Substitutions at the interface of a nanobody and a DUF952 protein

The starting design is a 116-residue nanobody (VHH) modelled against a DUF952 domain-containing protein from Diaporthales, where it lies across a helix and the neighbouring loops. Every structure and every effect on binding here is a computational prediction, not a measurement.

Target sequence: MPAPSVLPEFVYKIVDSAPPSPLPRVFPPSDLDKQDGFIHLSTGRQVPITAGLFFASHTTLWLIKIRLAALTAEPATGNMVKWDDPPNDNDGCPHLYGNFGAVEVDSVQEFERKTGCSAGGYGQDEEWKDVFAASKWLE

Starting nanobody: QLQLVESGGGLVQAGGSLRLSCTASGSSDIMGWFRQGPGKEREFVAVIQWNSGFTYYVDSVKGRFTISRDNAKNTLYLQMNSLKSEDTAVYYCAADARSLYRYSYWGKGTRVTVSS

This is the structural model for those sequences.
Amino acid sequence: MPAPSVLPEFVYKIVDSAPPSPLPRVFPPSDLDKQDGFIHLSTGRQVPITAGLFFASHTTLWLIKIRLAALTAEPATGNMVKWDDPPNDNDGCPHLYGNFGAVEVDSVQEFERKTGCSAGGYGQDEEWKDVFAASKWLE
Amino acid sequence: QLQLVESGGGLVQAGGSLRLSCTASGSSDIMGWFRQGPGKEREFVAVIQWNSGFTYYVDSVKGRFTISRDNAKNTLYLQMNSLKSEDTAVYYCAADARSLYRYSYWGKGTRVTVSS
Repeated sequence: MPAPSVLPEFVYKIVDSAPPSPLPRVFPPSDLDKQDGFIHLSTGRQVPITAGLFFASHTTLWLIKIRLAALTAEPATGNMVKWDDPPNDNDGCPHLYGNFGAVEVDSVQEFERKTGCSAGGYGQDEEWKDVFAASKWLE
Repeated sequence: QLQLVESGGGLVQAGGSLRLSCTASGSSDIMGWFRQGPGKEREFVAVIQWNSGFTYYVDSVKGRFTISRDNAKNTLYLQMNSLKSEDTAVYYCAADARSLYRYSYWGKGTRVTVSS
């Protein structure tokens, strides 16, 4: 399971509801995270793909930008990041065995995609990949 | 239980084309193609979100391969053009994505051989 040859500075949690403000010390896992036994995270390059696949029906998403190094900076947490799936991808998906919260988070950004958006008279929805491609915040 | 049956593999000259098919026994929102070349690990090729039509491709096949679907036949396709020897592999259909590259159901595969 290959980690990237150069580890990214940030990884992201995609959520479909506004995170608590202020963020809690321990951010609650999603139902999928609980089922799988790890927190599903994404690199900046993976965010558009994950959103397009798993959040296609959503018009608003929040990204929680997490400092990768911070996740394992405190050994007492027992946190471990594994770079799983797919085996042949240069950039495995980051899976956090443990928890994250306010301490590890850099910032949170809300993203909205337009629906019924016209381009030359077409009523075609904006795709998540295009929304995220315009963001300078997403690294 | 979802069953996936691939077809359309064969021997083709470099620069040629093939279309792979995957017939599914039921519906799935996210389906994809993977491949395993000789002595290599299985790798991602392409994915489609069935309802929205969102597609994503590994860089090595962009512009050459097209993933598509036929809802009436419950069938996934991979149109492979400008084939290269590096495309030689067993191609697998996958369904019911659990994460970006993790899928619950897999076909048995169809073999594609690209000769120079």

Numbering is sequential along each chain and follows no antibody scheme. The binder's Ile30, Val47, Gln49, Phe54, Tyr56, Ala97 and Leu100 cover a nonpolar helix face formed by the target's Ile49, Gly52, Leu53 and Phe54. Binder Glu43, Phe44, Tyr101 and Arg102 meet a target loop rich in aspartate and asparagine. Each variant is made from the best design so far, called the baseline, and compared with it.

Y56G removes the binder ring that rests against target Ile49. Predicted affinity is much lower. The variant has no reliable placement on the target, perhaps because glycine gives up the packing surface and loosens the backbone.

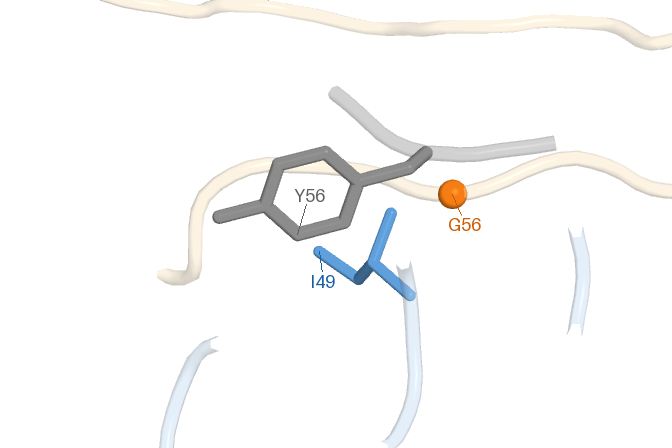
Y56G beside target Ile49, with the old side chain gray, the new residue orange and the target blue. In every panel, a dashed line is a polar contact in that particular model; the text follows the consensus of the predictions, so the two can differ.

F54Q, Y56I and R102H together replace binder Phe54, which covers target Ile49, Gly52 and Leu53, Tyr56 on target Ile49, and Arg102 on target Asp85. This variant is predicted to bind far more weakly. No dependable complex emerges, and the three effects cannot be separated.

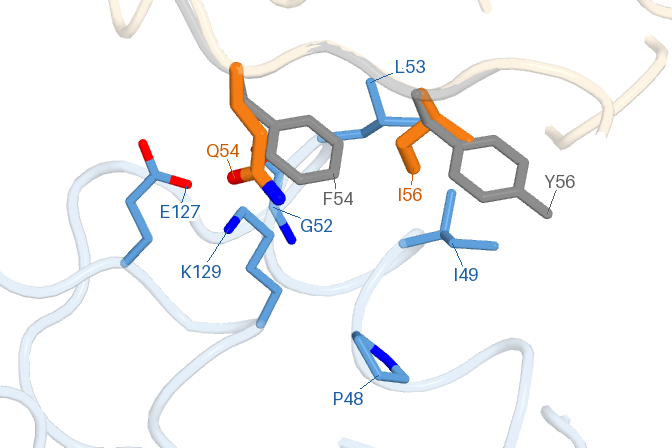
F54Q and Y56I laid onto the baseline pose, near target Ile49, Gly52 and Leu53.

I30T, F54Y and Y101L alter the binder's contacts with the target helix at Ile30 and Phe54, along with Tyr101, which lies against target Asp85, Pro86 and Cys93. The result is much lower predicted affinity. The binding geometry becomes uncertain, and no single substitution can be blamed.

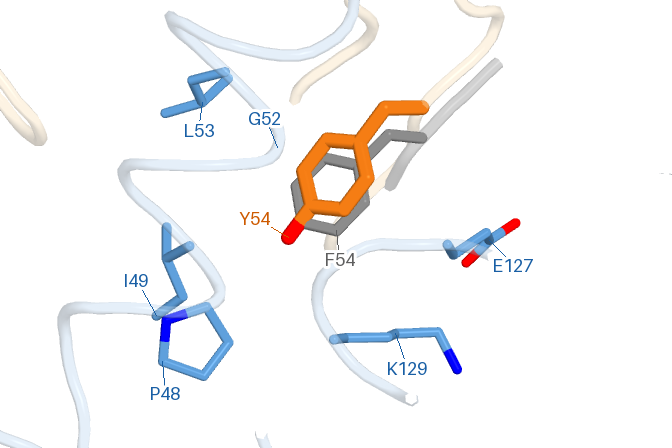
F54Y near target Ile49, Gly52 and Leu53.

R102N exchanges the binder arginine beside target Asp85 for a short, neutral amide. Predicted affinity is essentially unchanged, and the baseline stays. Asn102 only grazes Asp85, and binder Phe54 slips off target Ile49, suggesting that neither contact contributes much here.

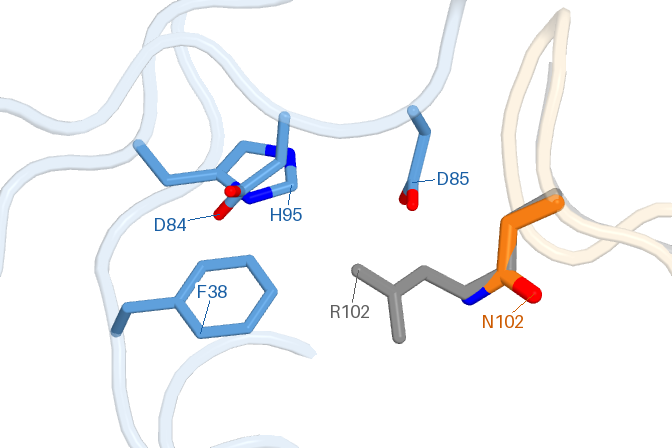
R102N with target Phe38, Asp84, Asp85 and His95.

I30H puts an imidazole where the binder's isoleucine touches target Leu53 and Phe54. The variant is predicted to bind more weakly. His30 keeps both contacts and adds a hydrogen bond to the Leu53 backbone, while binder Phe44 loses its backbone hydrogen bond to target Asn88. A bulkier, polar ring may suit this nonpolar patch poorly despite the added bond.

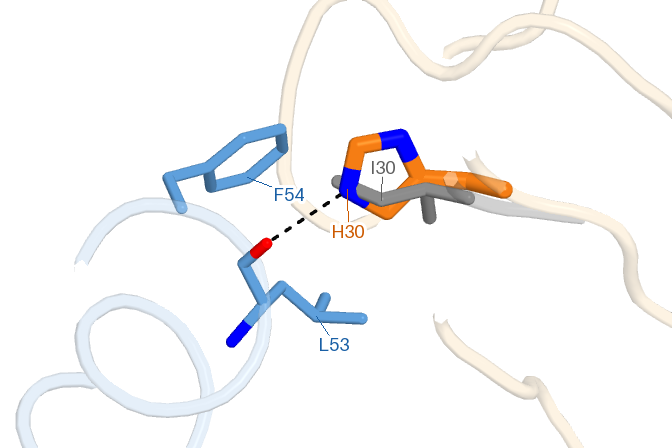
I30H against target Leu53 and Phe54.

Y101K replaces the binder ring on target Asp85, Pro86 and Cys93 with a flexible, positive side chain. Predicted affinity is lower. The nanobody shifts, and Lys101 meets target Phe38 and forms a salt bridge with target Asp36. That pairing apparently fails to repay the contacts lost at target Asn88 and Ile49.

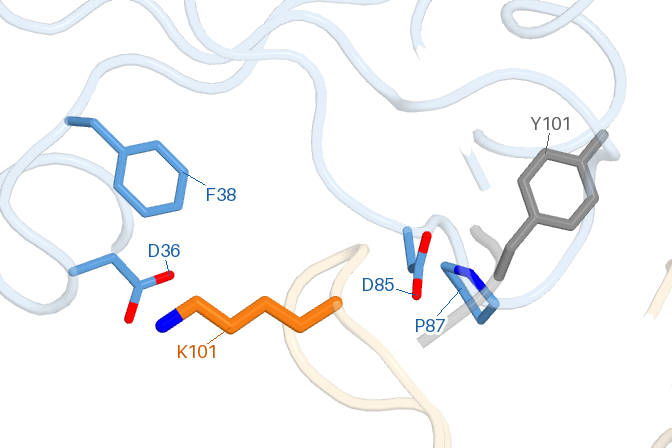
Y101K near target Asp36, Phe38 and Asp85, with the old binder laid onto the new pose.

S99E lengthens a binder serine that only brushes target Phe54 and Asp85. Predicted affinity is higher, and this becomes the baseline. Glu99 hydrogen bonds to target His40 and His95 and sits against both and against Cys93. The likely gain is reach, since the carboxylate finds partners too distant for serine. Elsewhere, binder Asp59 gains a salt bridge to target Arg45, while binder Phe44 loses its bond to target Asn88.

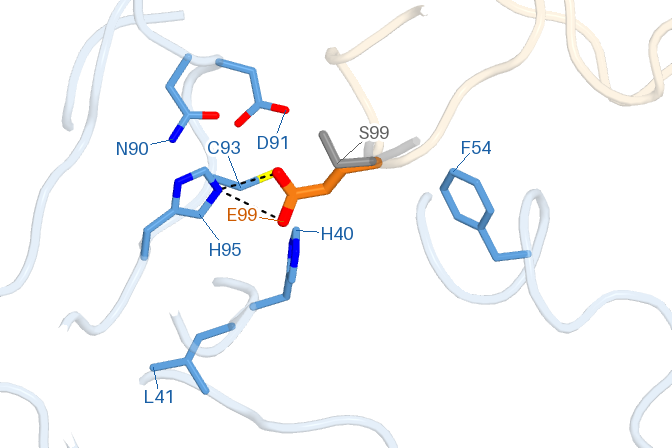
S99E among target His40, Cys93 and His95.

With Glu99 in place, Y56L trades the binder's aromatic contact on target Ile49 for an aliphatic one. The variant is predicted to bind much more weakly. Leu56 still touches Ile49, but binder Phe54 no longer does, the bridge to target Arg45 disappears, and Glu99 fits less closely against target His40. As with glycine, removing the tyrosine is costly, so hydrophobicity alone seems insufficient.

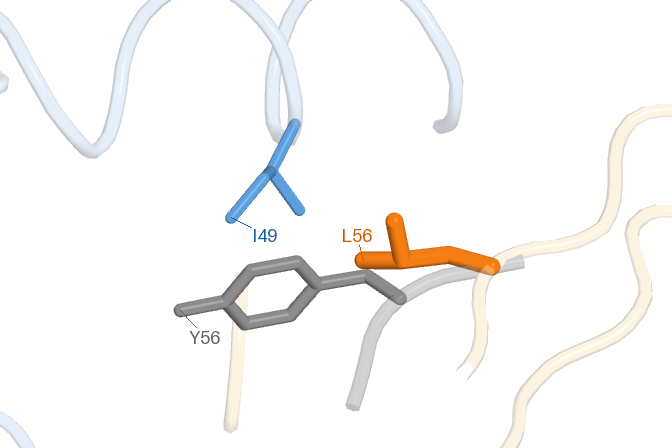
Y56L beside target Ile49.

Y101K is tried on the Glu99 baseline, where the binder's tyrosine rests on target Cys93. Predicted affinity is far lower. No convincing pose remains, which suggests that lysine cannot supply the ring's packing.

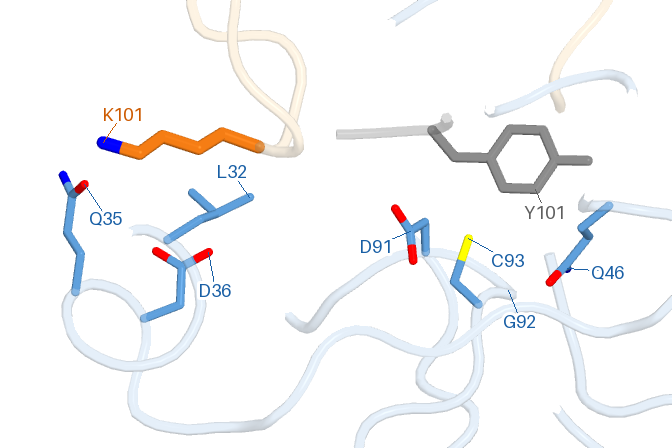
Y101K laid onto the baseline pose, near target Asp36, Gly92 and Cys93.

Q49L makes the binder's glutamine on target Leu53 nonpolar. Lower predicted affinity follows. Leu49 keeps that contact and binder Leu100 reaches target Gln46, but binder Phe54 leaves target Ile49 and the bridge to target Arg45 breaks. The branched side chain may disturb how its neighbours sit.

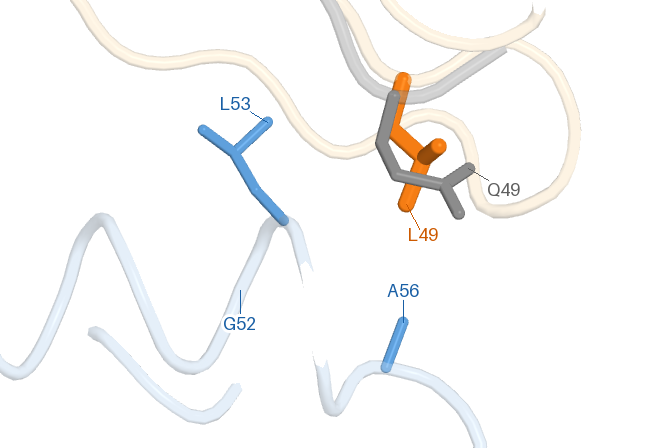
Q49L with target Gly52, Leu53 and Ala56.

F54L, Y56P and R102Y replace both binder rings on the target helix and an arginine now only skimming target Phe38 and His95. The combination is predicted to bind far more weakly. Its placement is unresolved. Losing Tyr56 is a plausible cause given the single substitutions there, although proline's effect is not isolated.

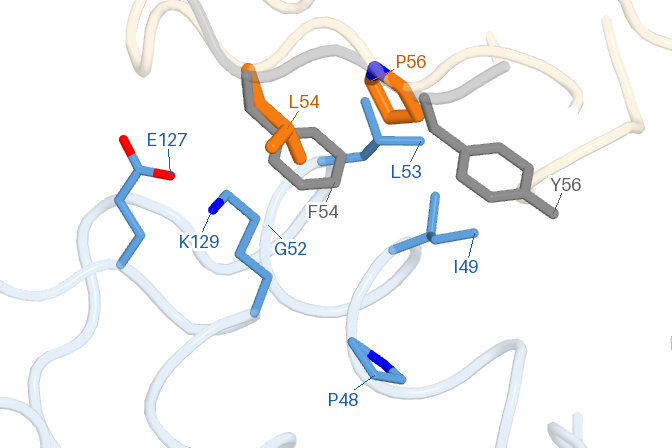
F54L and Y56P near target Ile49, Gly52 and Leu53.

Y101D puts a short acid in place of the binder ring on target Cys93. Predicted affinity is much lower. Asp101 touches target Asp85 and Pro86, bringing two negative charges together, and binder Glu99 loses packing against target His40. Repulsion probably compounds the loss of the ring.

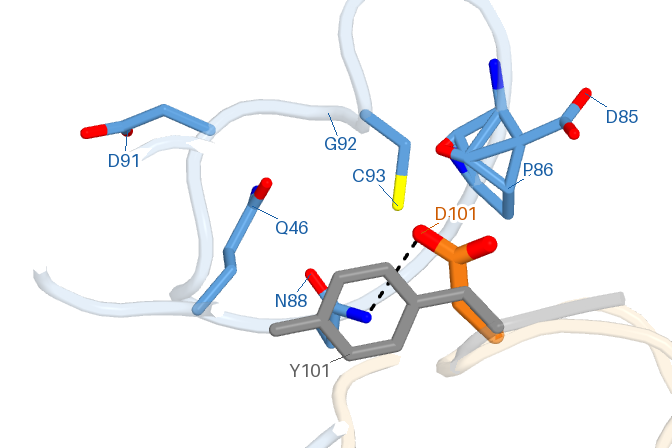
Y101D near target Asp85, Pro86 and Cys93.

I30V trims one carbon from the binder side chain on target Leu53 and Phe54. The variant is predicted to bind more tightly, and Val30 joins Glu99 in the baseline. Both contacts survive, binder Gln49 regains target Ala56, and binder Tyr56 hydrogen bonds to target Arg45. A smaller residue that remains nonpolar may let the surrounding surface settle closer.

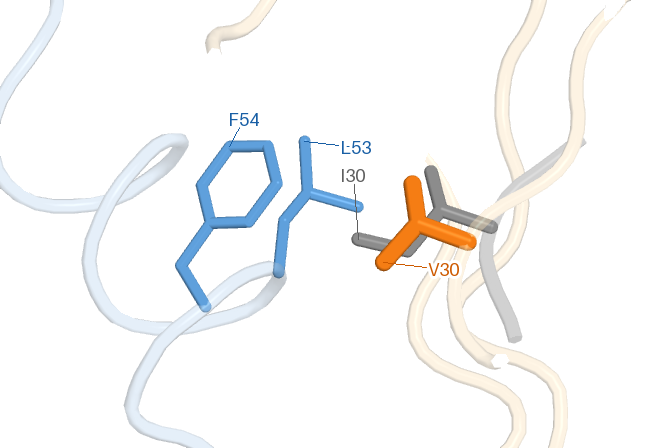
I30V against target Leu53 and Phe54.

F54Y, E99S and Y101F add a hydroxyl to binder Phe54 on the helix, shorten the glutamate bonded to the target histidines, and remove the hydroxyl from Tyr101, which now hydrogen bonds to target Asn90. Predicted affinity is far lower. Ser99 makes neither histidine bond, Phe101 stays on the loop without the Asn90 bond, and Tyr54 loses target Ile49 and Lys129. Reversing S99E probably explains part of the decline.

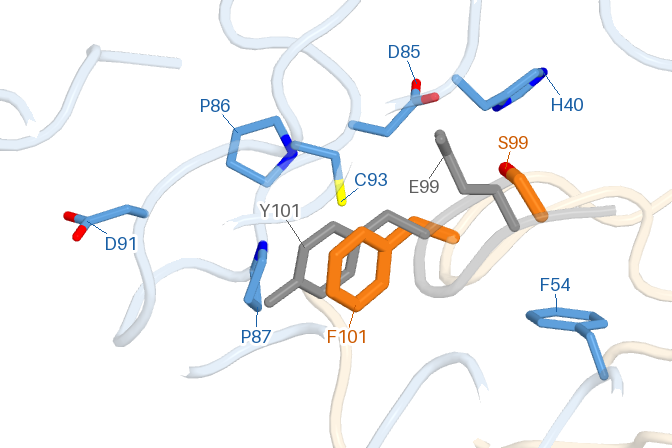
Y101F and E99S with target His40, Asp85, Pro86 and Cys93.

S104D adds a charge at a binder position with no lasting target contact. The variant is predicted to bind much more weakly. Asp104 also finds no partner, yet the nanobody moves. Binder Ala97 leaves target Phe54 and the bridge to target Arg45 is lost, while binder Arg102 pairs with target Asp36. Direct contacts do not explain the shift.

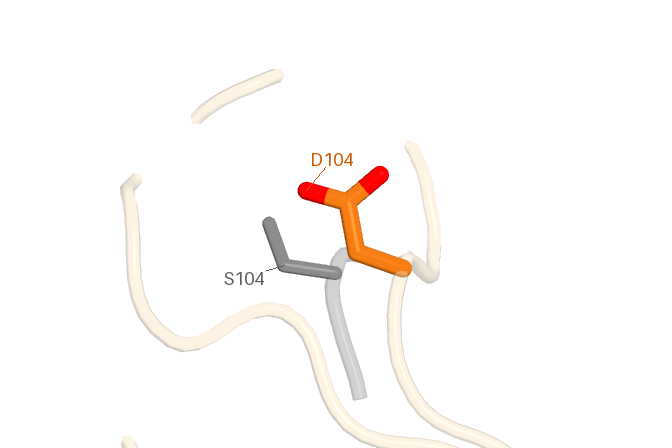
S104D, with no target residue close enough to draw.

D29E lengthens a binder acid that also lacks a consistent target partner. Predicted affinity holds about level, and the substitution is not kept. Glu29 remains unengaged, and a salt bridge between binder Arg98 and target Asp36 disappears at little apparent cost.

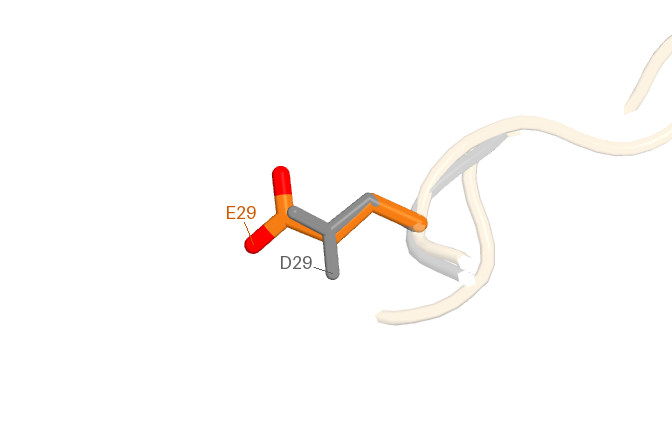
D29E, with no target residue in drawing range.

Q49N, W50M and L100I change binder Gln49 on target Leu53 and Ala56, Trp50, which has no stable target contact, and Leu100 on target Ile49. Predicted affinity is higher, and all three enter the baseline. Asn49 hydrogen bonds to the Leu53 backbone, Ile100 spans target Gln46, Ile49 and Cys93, and Met50 stays unengaged. Binder Tyr101 trades target Pro86 for Gly92, and binder Arg102 bonds to the backbone of target Asp84. The new bonds and wider packing may both help, but credit cannot be divided.

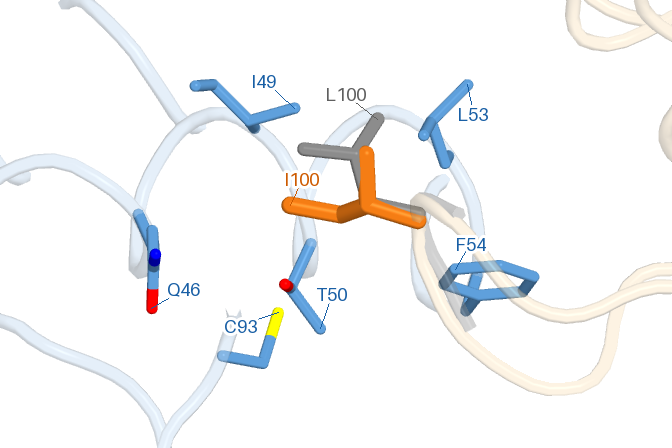
L100I among target Gln46, Ile49 and Cys93.

F54N replaces the binder ring over target Ile49, Gly52 and Leu53 with a small amide. Predicted affinity is about the same, so phenylalanine stays. Asn54 touches only Gly52 and hydrogen bonds to its backbone, which may offset the lost packing. The earlier combinations therefore do not establish that this position needs a ring.

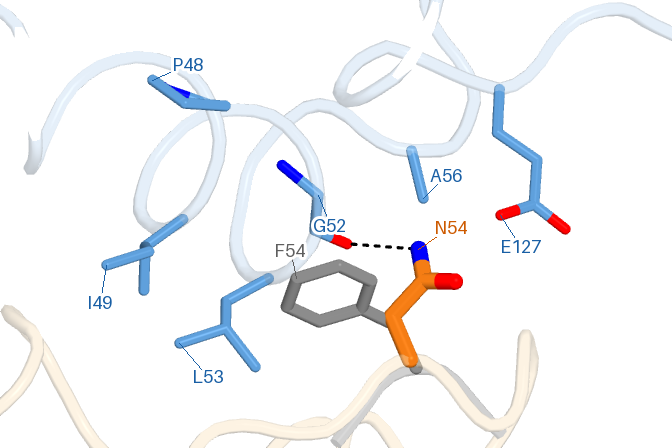
F54N near target Ile49, Gly52 and Leu53.

The best design overall carries I30V, Q49N, W50M, S99E and L100I. It is predicted to bind much more tightly than the starting nanobody, and its interface is modelled with confidence.

Final nanobody: QLQLVESGGGLVQAGGSLRLSCTASGSSDVMGWFRQGPGKEREFVAVINMNSGFTYYVDSVKGRFTISRDNAKNTLYLQMNSLKSEDTAVYYCAADAREIYRYSYWGKGTRVTVSS

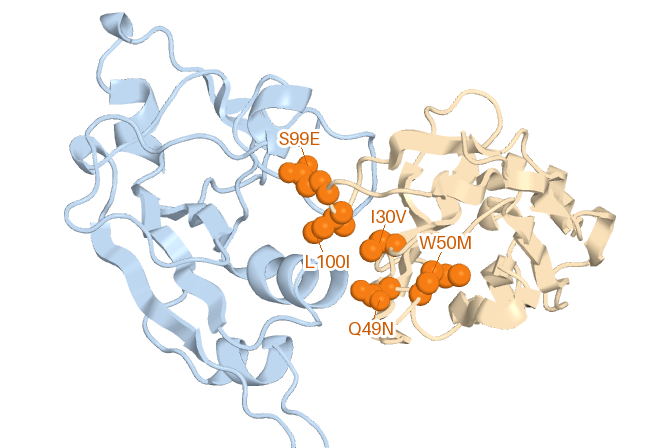
The final complex, with the target pale blue, the binder pale orange and the substituted side chains as orange spheres.

Against this target, the predictions favor compact nonpolar packing on the helix together with polar groups that reach specific partners. On the binder, the clearest preferences are valine at 30 against target Leu53 and Phe54, glutamate at 99 reaching target His40 and His95, tyrosine at 56 on target Ile49 and Arg45, and tyrosine at 101 against the target loop around Cys93. Binder Asn49 and Ile100 are favored as part of a set with Met50. Binder positions 54 and 102 each tolerate asparagine where tested, although the final Arg102 forms salt bridges with target Asp84 and Asp85.

The predictions disfavor replacing binder Tyr56, putting either charge at 101, and introducing histidine at 30 or leucine at 49. They also disfavor aspartate at 104, a reminder that a position without a target contact can still influence how the whole nanobody sits.